# Editing a minibinder against a bacterial deaminase-reductase domain protein

The target is a bifunctional deaminase-reductase C-terminal domain-containing protein from Actinomycetota, possibly a single domain of it.

Target sequence: MLLMKQGPEVKTMANILLARNLATSLGGSSRALSPKSDRIRFHQIRTLAKAILIGGQSYRNEPYSKLSLPLYISSRTLNEGAVGNKFIFNQDPAWLINRALLEQGYPVLIEGGVNFISSLIAESLIDRLYITRVNQDGDGHLFDESNLHKNYERQSIEIIDGVSFESWGVKLKSSD

Starting minibinder, 64 residues: MPFESELDRRRFVRLARAGFSPPNKKGQPLSPAEKREVLEEGLAAYRKHAGDNPEAIAILRSFA

The two are predicted to dock like this:
Amino acid sequence: MLLMKQGPEVKTMANILLARNLATSLGGSSRALSPKSDRIRFHQIRTLAKAILIGGQSYRNEPYSKLSLPLYISSRTLNEGAVGNKFIFNQDPAWLINRALLEQGYPVLIEGGVNFISSLIAESLIDRLYITRVNQDGDGHLFDESNLHKNYERQSIEIIDGVSFESWGVKLKSSD
Amino acid sequence: MPFESELDRRRFVRLARAGFSPPNKKGQPLSPAEKREVLEEGLAAYRKHAGDNPEAIAILRSFA
Repeated sequence: MLLMKQGPEVKTMANILLARNLATSLGGSSRALSPKSDRIRFHQIRTLAKAILIGGQSYRNEPYSKLSLPLYISSRTLNEGAVGNKFIFNQDPAWLINRALLEQGYPVLIEGGVNFISSLIAESLIDRLYITRVNQDGDGHLFDESNLHKNYERQSIEIIDGVSFESWGVKLKSSD
Repeated sequence: MPFESELDRRRFVRLARAGFSPPNKKGQPLSPAEKREVLEEGLAAYRKHAGDNPEAIAILRSFA
């Protein structure tokens, strides 16, 4: 099974797509890199979540208007407030996770952007990380994999038509 | 239910500290009364969604 059942210790999930050159977008959009198999898996992962968390840039650039799940947005520039099921806070990513967990339960799903997810990887605050790797280059901001390899270990990989679907968990250490 | 690991405990503490130590809307530290209110709401939500781990509850209370 591509998606594993969530155990009691998995409270935070993230889902990212990486181009061959580690860019997260092409022509300003992650959708331009996303094949149909990724779109199917993307929606399957959402069925596991109680809420979606994003940065302000992702909110501006991606089509979240039709999302039925509660949406939590971390932005320093957007006015705080609520419109329907969308909640904007002028707070950091870790604060946003705590707020969503308290209000919605677990698991919660972080969908981007790259700086949002990268900061959480550096602190090992994502319990399950899903990565799609596509076999084409992008032209946007490059994802730095150093903290991923430092803090995380790959638990599964499935390759479908040259697209890799990976699941990563926090690396276990004897002294940490 | 106890923490699954020391890593799980550290992640819990880190998230709870972020949630209970944010600046207010004016960018200032929370007052003692605001901290107490946030703590009581957090304890209620924790018990509702996460269970009754006594160590987690003690950690949350220590932020007051």

The site centres on a helical stretch of the target, from A94 to L102, and a neighbouring patch around E123, L125 and D127. The binder's first helix lies across both, with R11 and R14 forming salt bridges to target D127 and E123, while its second helix reaches target L102. All structures and binding effects here are computed, not measured.

Each variant is compared with the reference, the best design so far, which is initially the starting sequence.

## H49Y

H49Y ranks worse. In the reference, this second-helix histidine rests against target G105. The tyrosine variant has no reliably modelled pose, so its contacts cannot explain the loss.

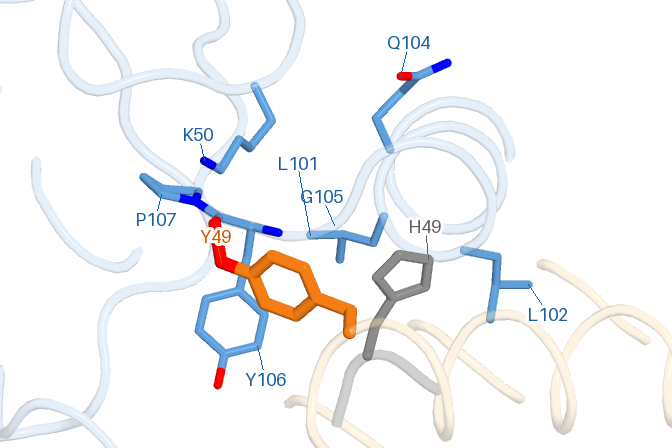
H49Y near target L102, G105 and Y106, with the old side chain gray, the new one orange and target residues blue. Here and below, any dashes link polar atoms that lie close in one sampled model; the text follows the consensus of the predictions, so the two can differ.

## P23M

P23M is predicted to be deleterious. The loop proline only grazes target Q91, and with methionine the binder cannot be placed with confidence. Proline may matter more for restraining the loop than for touching the target.

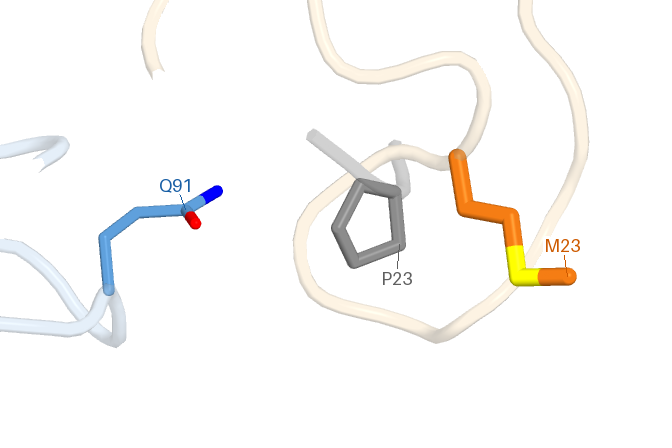
P23M beside target Q91.

## R11Y

Predicted affinity decreases with R11Y. Arginine serves two purposes here, lying against target L125 and pairing its charge with target D127. The variant's pose is uncertain, but tyrosine cannot form that salt bridge, a plausible cause of the loss.

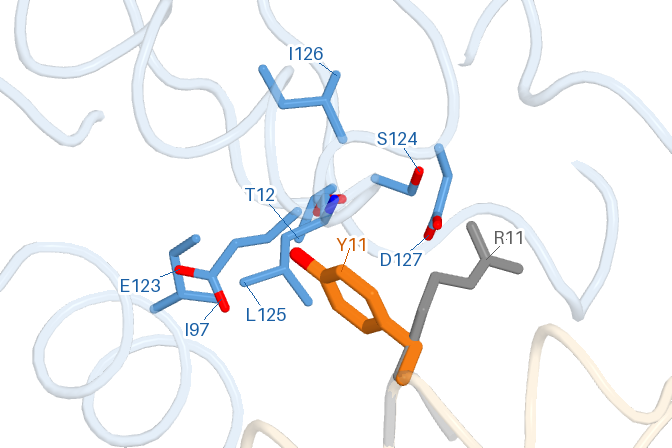
R11Y laid onto the reference pose, near target I97, L125 and D127.

## G42S

G42S ranks far better and becomes the reference. Glycine and serine both make only glancing contact with target L102 from the second helix. The pose shifts, however: binder P22 leaves target W95, while binder N24 settles against target N90 and hydrogen-bonds to the backbones of N90 and Q91. Serine may steady the helix or alter how it sits, though its own contacts do not account for the gain.

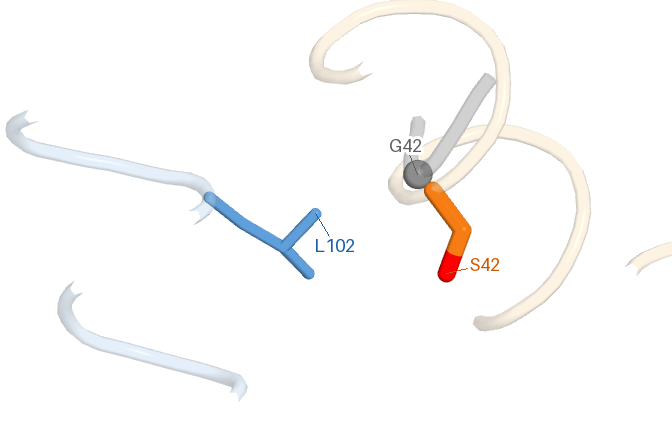
G42S beside target L102.

## L15G

With L15G, predicted affinity increases, and the reference now carries G42S/L15G. Leucine in the first helix fills a hydrophobic patch formed by target A94, I97 and L125, whereas glycine just brushes target A94, W95 and N98.

The binder repositions. Its R11 gains contact with target T12 and I97, and its E4 forms a salt bridge with target K11 and escapes the like charge of target E9. Binder A18 leaves target A94, and binder N24 loses its backbone hydrogen bond to target N90. Removing the side chain appears to allow a fit worth more than leucine's own packing.

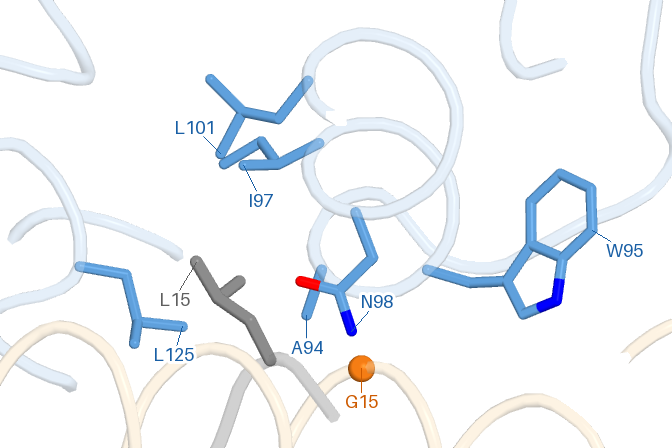
L15G facing target A94, I97, N98 and L125.

## Y46W

Y46W is predicted to be neutral, so tyrosine stays. Either ring lies against target L102 from the second helix, and the larger one finds no new partner.

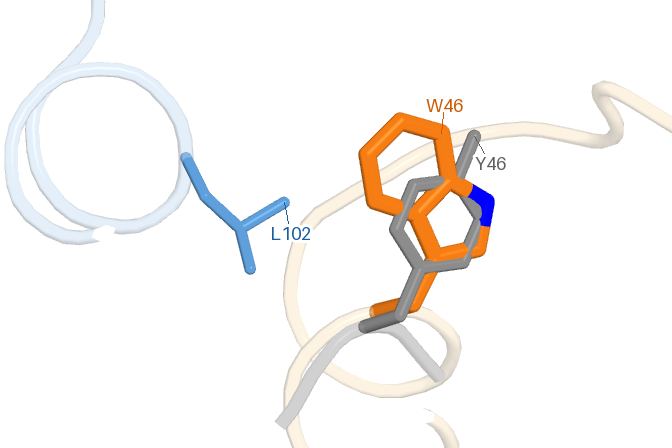
Y46W against target L102.

## R10D

R10D ranks far worse. Arginine reaches from the first helix to target D176, while aspartate holds no lasting contact. Binder R11 also loses target K11 and T12, and binder R14 loses a salt bridge to target D92. A negative charge near an acidic part of the target probably disturbs the neighbouring interactions too.

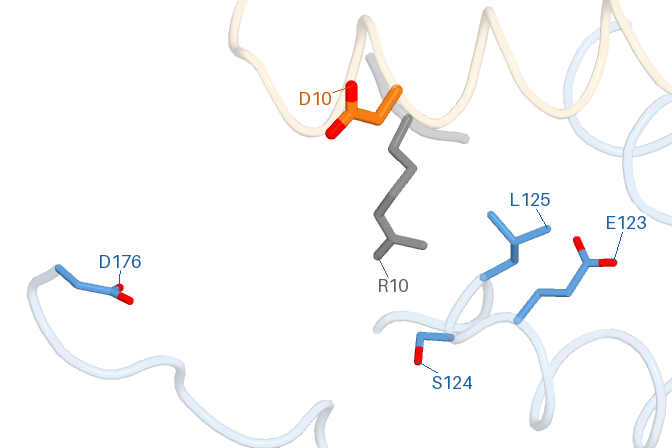
R10D near target E123, L125 and D176.

## A16H

Predicted affinity falls with A16H. Alanine in the first helix scarcely meets target N98, whereas histidine presses against it and forms a hydrogen bond. Binder R11 gains a backbone hydrogen bond to N98 as well. Yet binder R11, A18 and Y46 lose contact with target K11, D92 and L102, respectively, which suggests that the local gain costs fit across the interface.

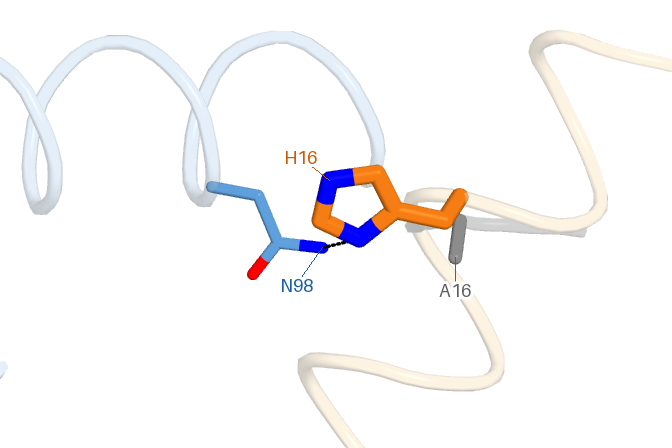
A16H beside target N98.

## L7I

L7I ranks about the same and is not kept. Leucine, early in the first helix, skims target S124, D127 and V170, and isoleucine skims only D127. Binder R11 loses its contact with target K11 at no evident cost. Position 7 seems peripheral in this pose.

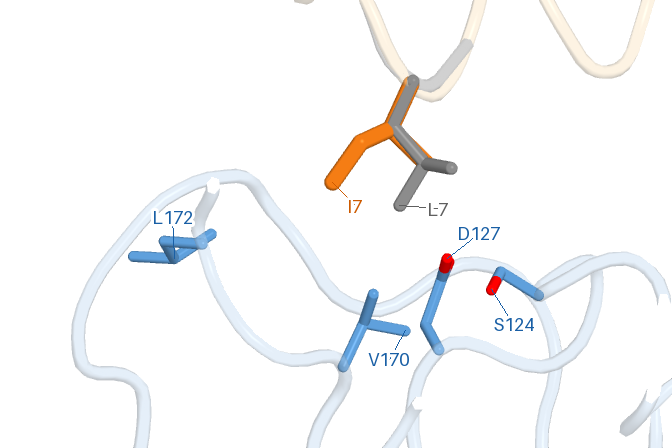
L7I near target S124, D127 and V170.

## A16L

A16L is predicted to be deleterious. Leucine touches target N98 as lightly as alanine does, while binder R11 trades its contact with target K11 for a hydrogen bond to target T12. These changes explain little, but since histidine also ranks worse, position 16 may prefer a small side chain.

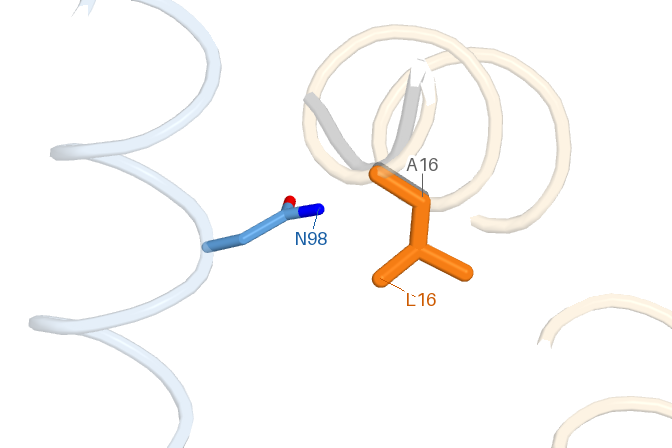
A16L beside target N98.

## F12Y

Predicted affinity is essentially unchanged by F12Y, and phenylalanine stays. This first-helix position keeps its backbone hydrogen bond to target N98 with either residue, and the added hydroxyl makes no new target contact.

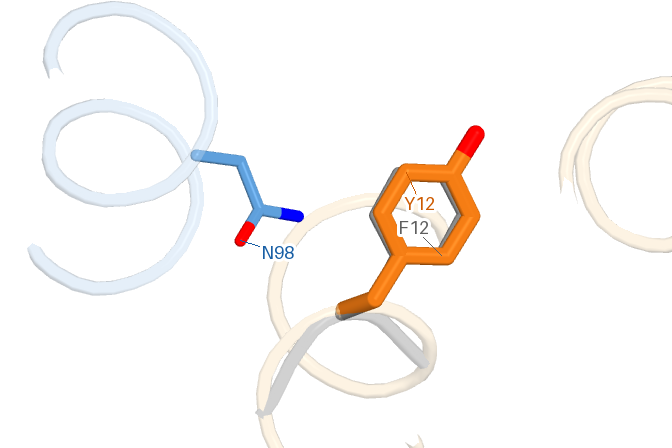
F12Y next to target N98.

## A18Y

Predicted affinity decreases sharply with A18Y. Alanine in the first helix sits against target D92, and the tyrosine variant yields no dependable pose. The ring may be too large for so close an approach.

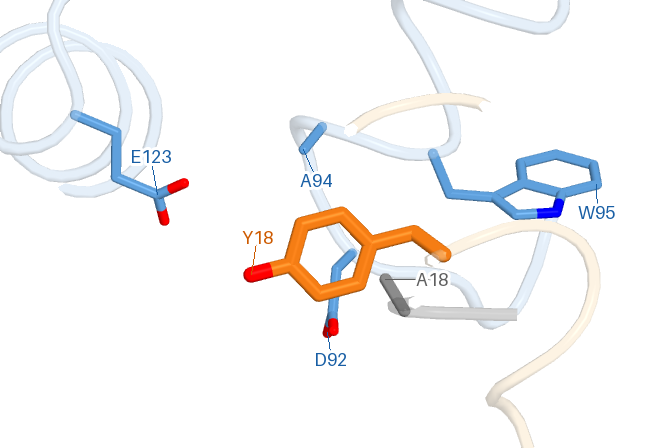
A18Y near target D92, A94 and W95.

## G15F

G15F ranks far worse. Where glycine hardly touches the target, phenylalanine contacts target T12, A94, I97, N98, L101 and L125. The pose shifts, however: binder E4 gives up its salt bridge to target K11 and returns to target E9, and binder R11 loses target K11 and T12. This partly reverses the effects of L15G, suggesting that bulk here holds the helix in a poorer position, however well the side chain itself packs.

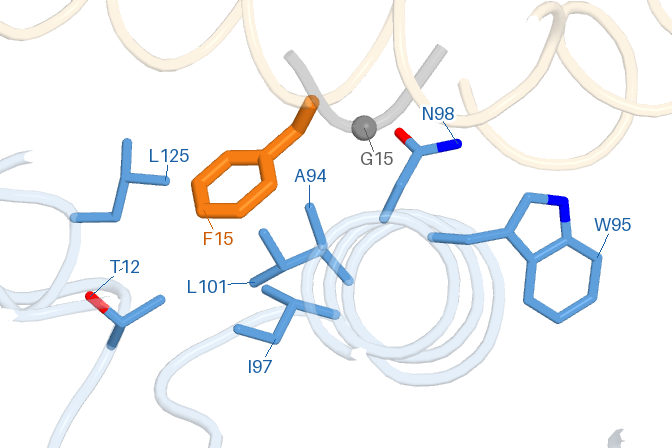
G15F among target T12, A94, I97, N98, L101 and L125.

## G15A

G15A lowers predicted affinity. The added methyl group meets target N98, but binder F12 loses its backbone hydrogen bond to that residue, and binder R11 and A18 lose target K11 and D92. Although alanine usually suits a helix better than glycine, even this much side chain seems to obstruct the fit.

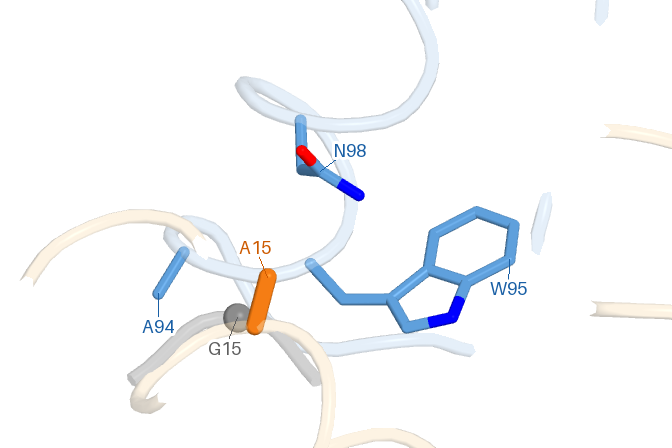
G15A facing target A94, W95 and N98.

## A45F

A45F is predicted to be neutral and is not carried forward. Alanine in the second helix lightly touches target R99 and L102, while phenylalanine lies against both and adds target E103. Binder E41 loses its salt bridge to target R99, so the gain and loss may cancel.

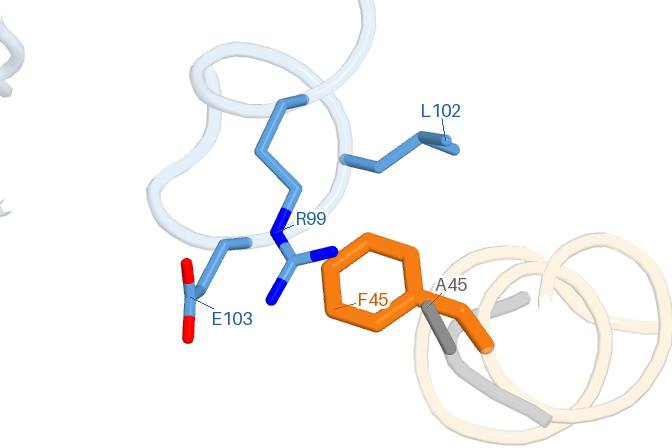
A45F against target R99, L102 and E103.

## R10E

R10E is predicted to be strongly deleterious. The reference arginine contacts target D176, but the glutamate variant's placement is too uncertain to interpret. Both acidic replacements rank far worse, consistent with charge repulsion, although the loss of arginine itself could also be responsible.

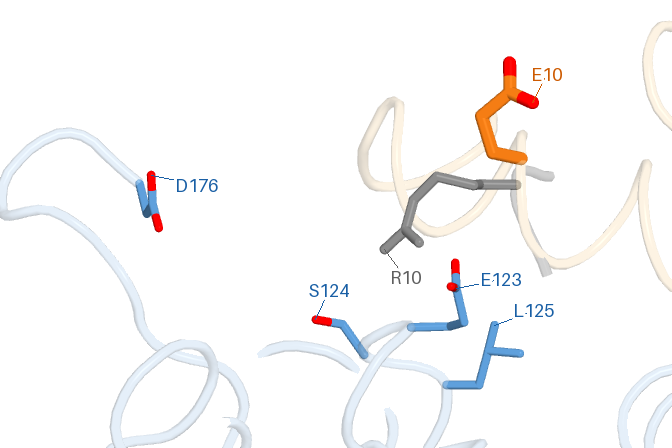
R10E near target E123, L125 and D176.

## What the predictions favor against this target

The best design carries G42S/L15G, ranks far better than the start and has a confidently modelled interface.

Final sequence: MPFESELDRRRFVRGARAGFSPPNKKGQPLSPAEKREVLEESLAAYRKHAGDNPEAIAILRSFA

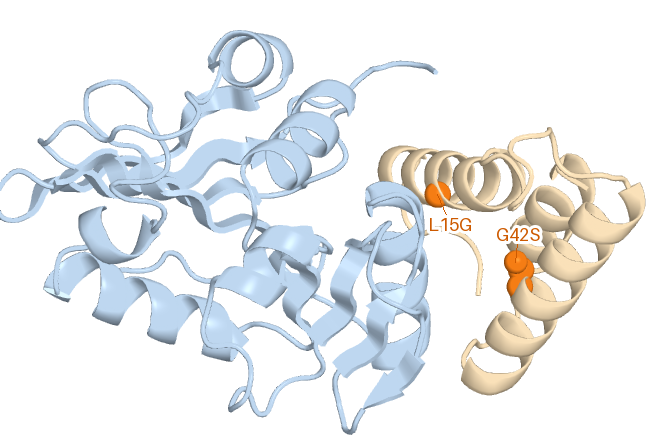
The final complex, with the target pale blue, the binder pale orange and the side chains that differ from the start as orange spheres.

The predictions favor arginines along the binder's first helix. R10 meets target D176, R11 pairs with target D127 while lying across I97, L101 and L125, and R14 bridges target D92 and E123. Their long, positively charged side chains suit a surface that mixes acids with hydrophobic residues. Acids at position 10 and tyrosine at 11 are disfavored, and R14 remains untested. Binder E4 and D8 supply complementary charge for target K11.

Where that helix passes target D92 to N98, small residues fare best: glycine at 15 and alanine at 16 and 18. Larger side chains are best avoided there, even when they add contacts. The backbone hydrogen bond from position 12 to target N98 tolerates phenylalanine or tyrosine.

On the second helix, the predictions favor serine over glycine at 42, and either tyrosine or tryptophan at 46 against target L102. Binder E41 pairs with target R99, and extra bulk at 45 brings no net gain. Binder H49 and the loop's P23 are worth retaining, though each has been compared with only one alternative, in the starting design.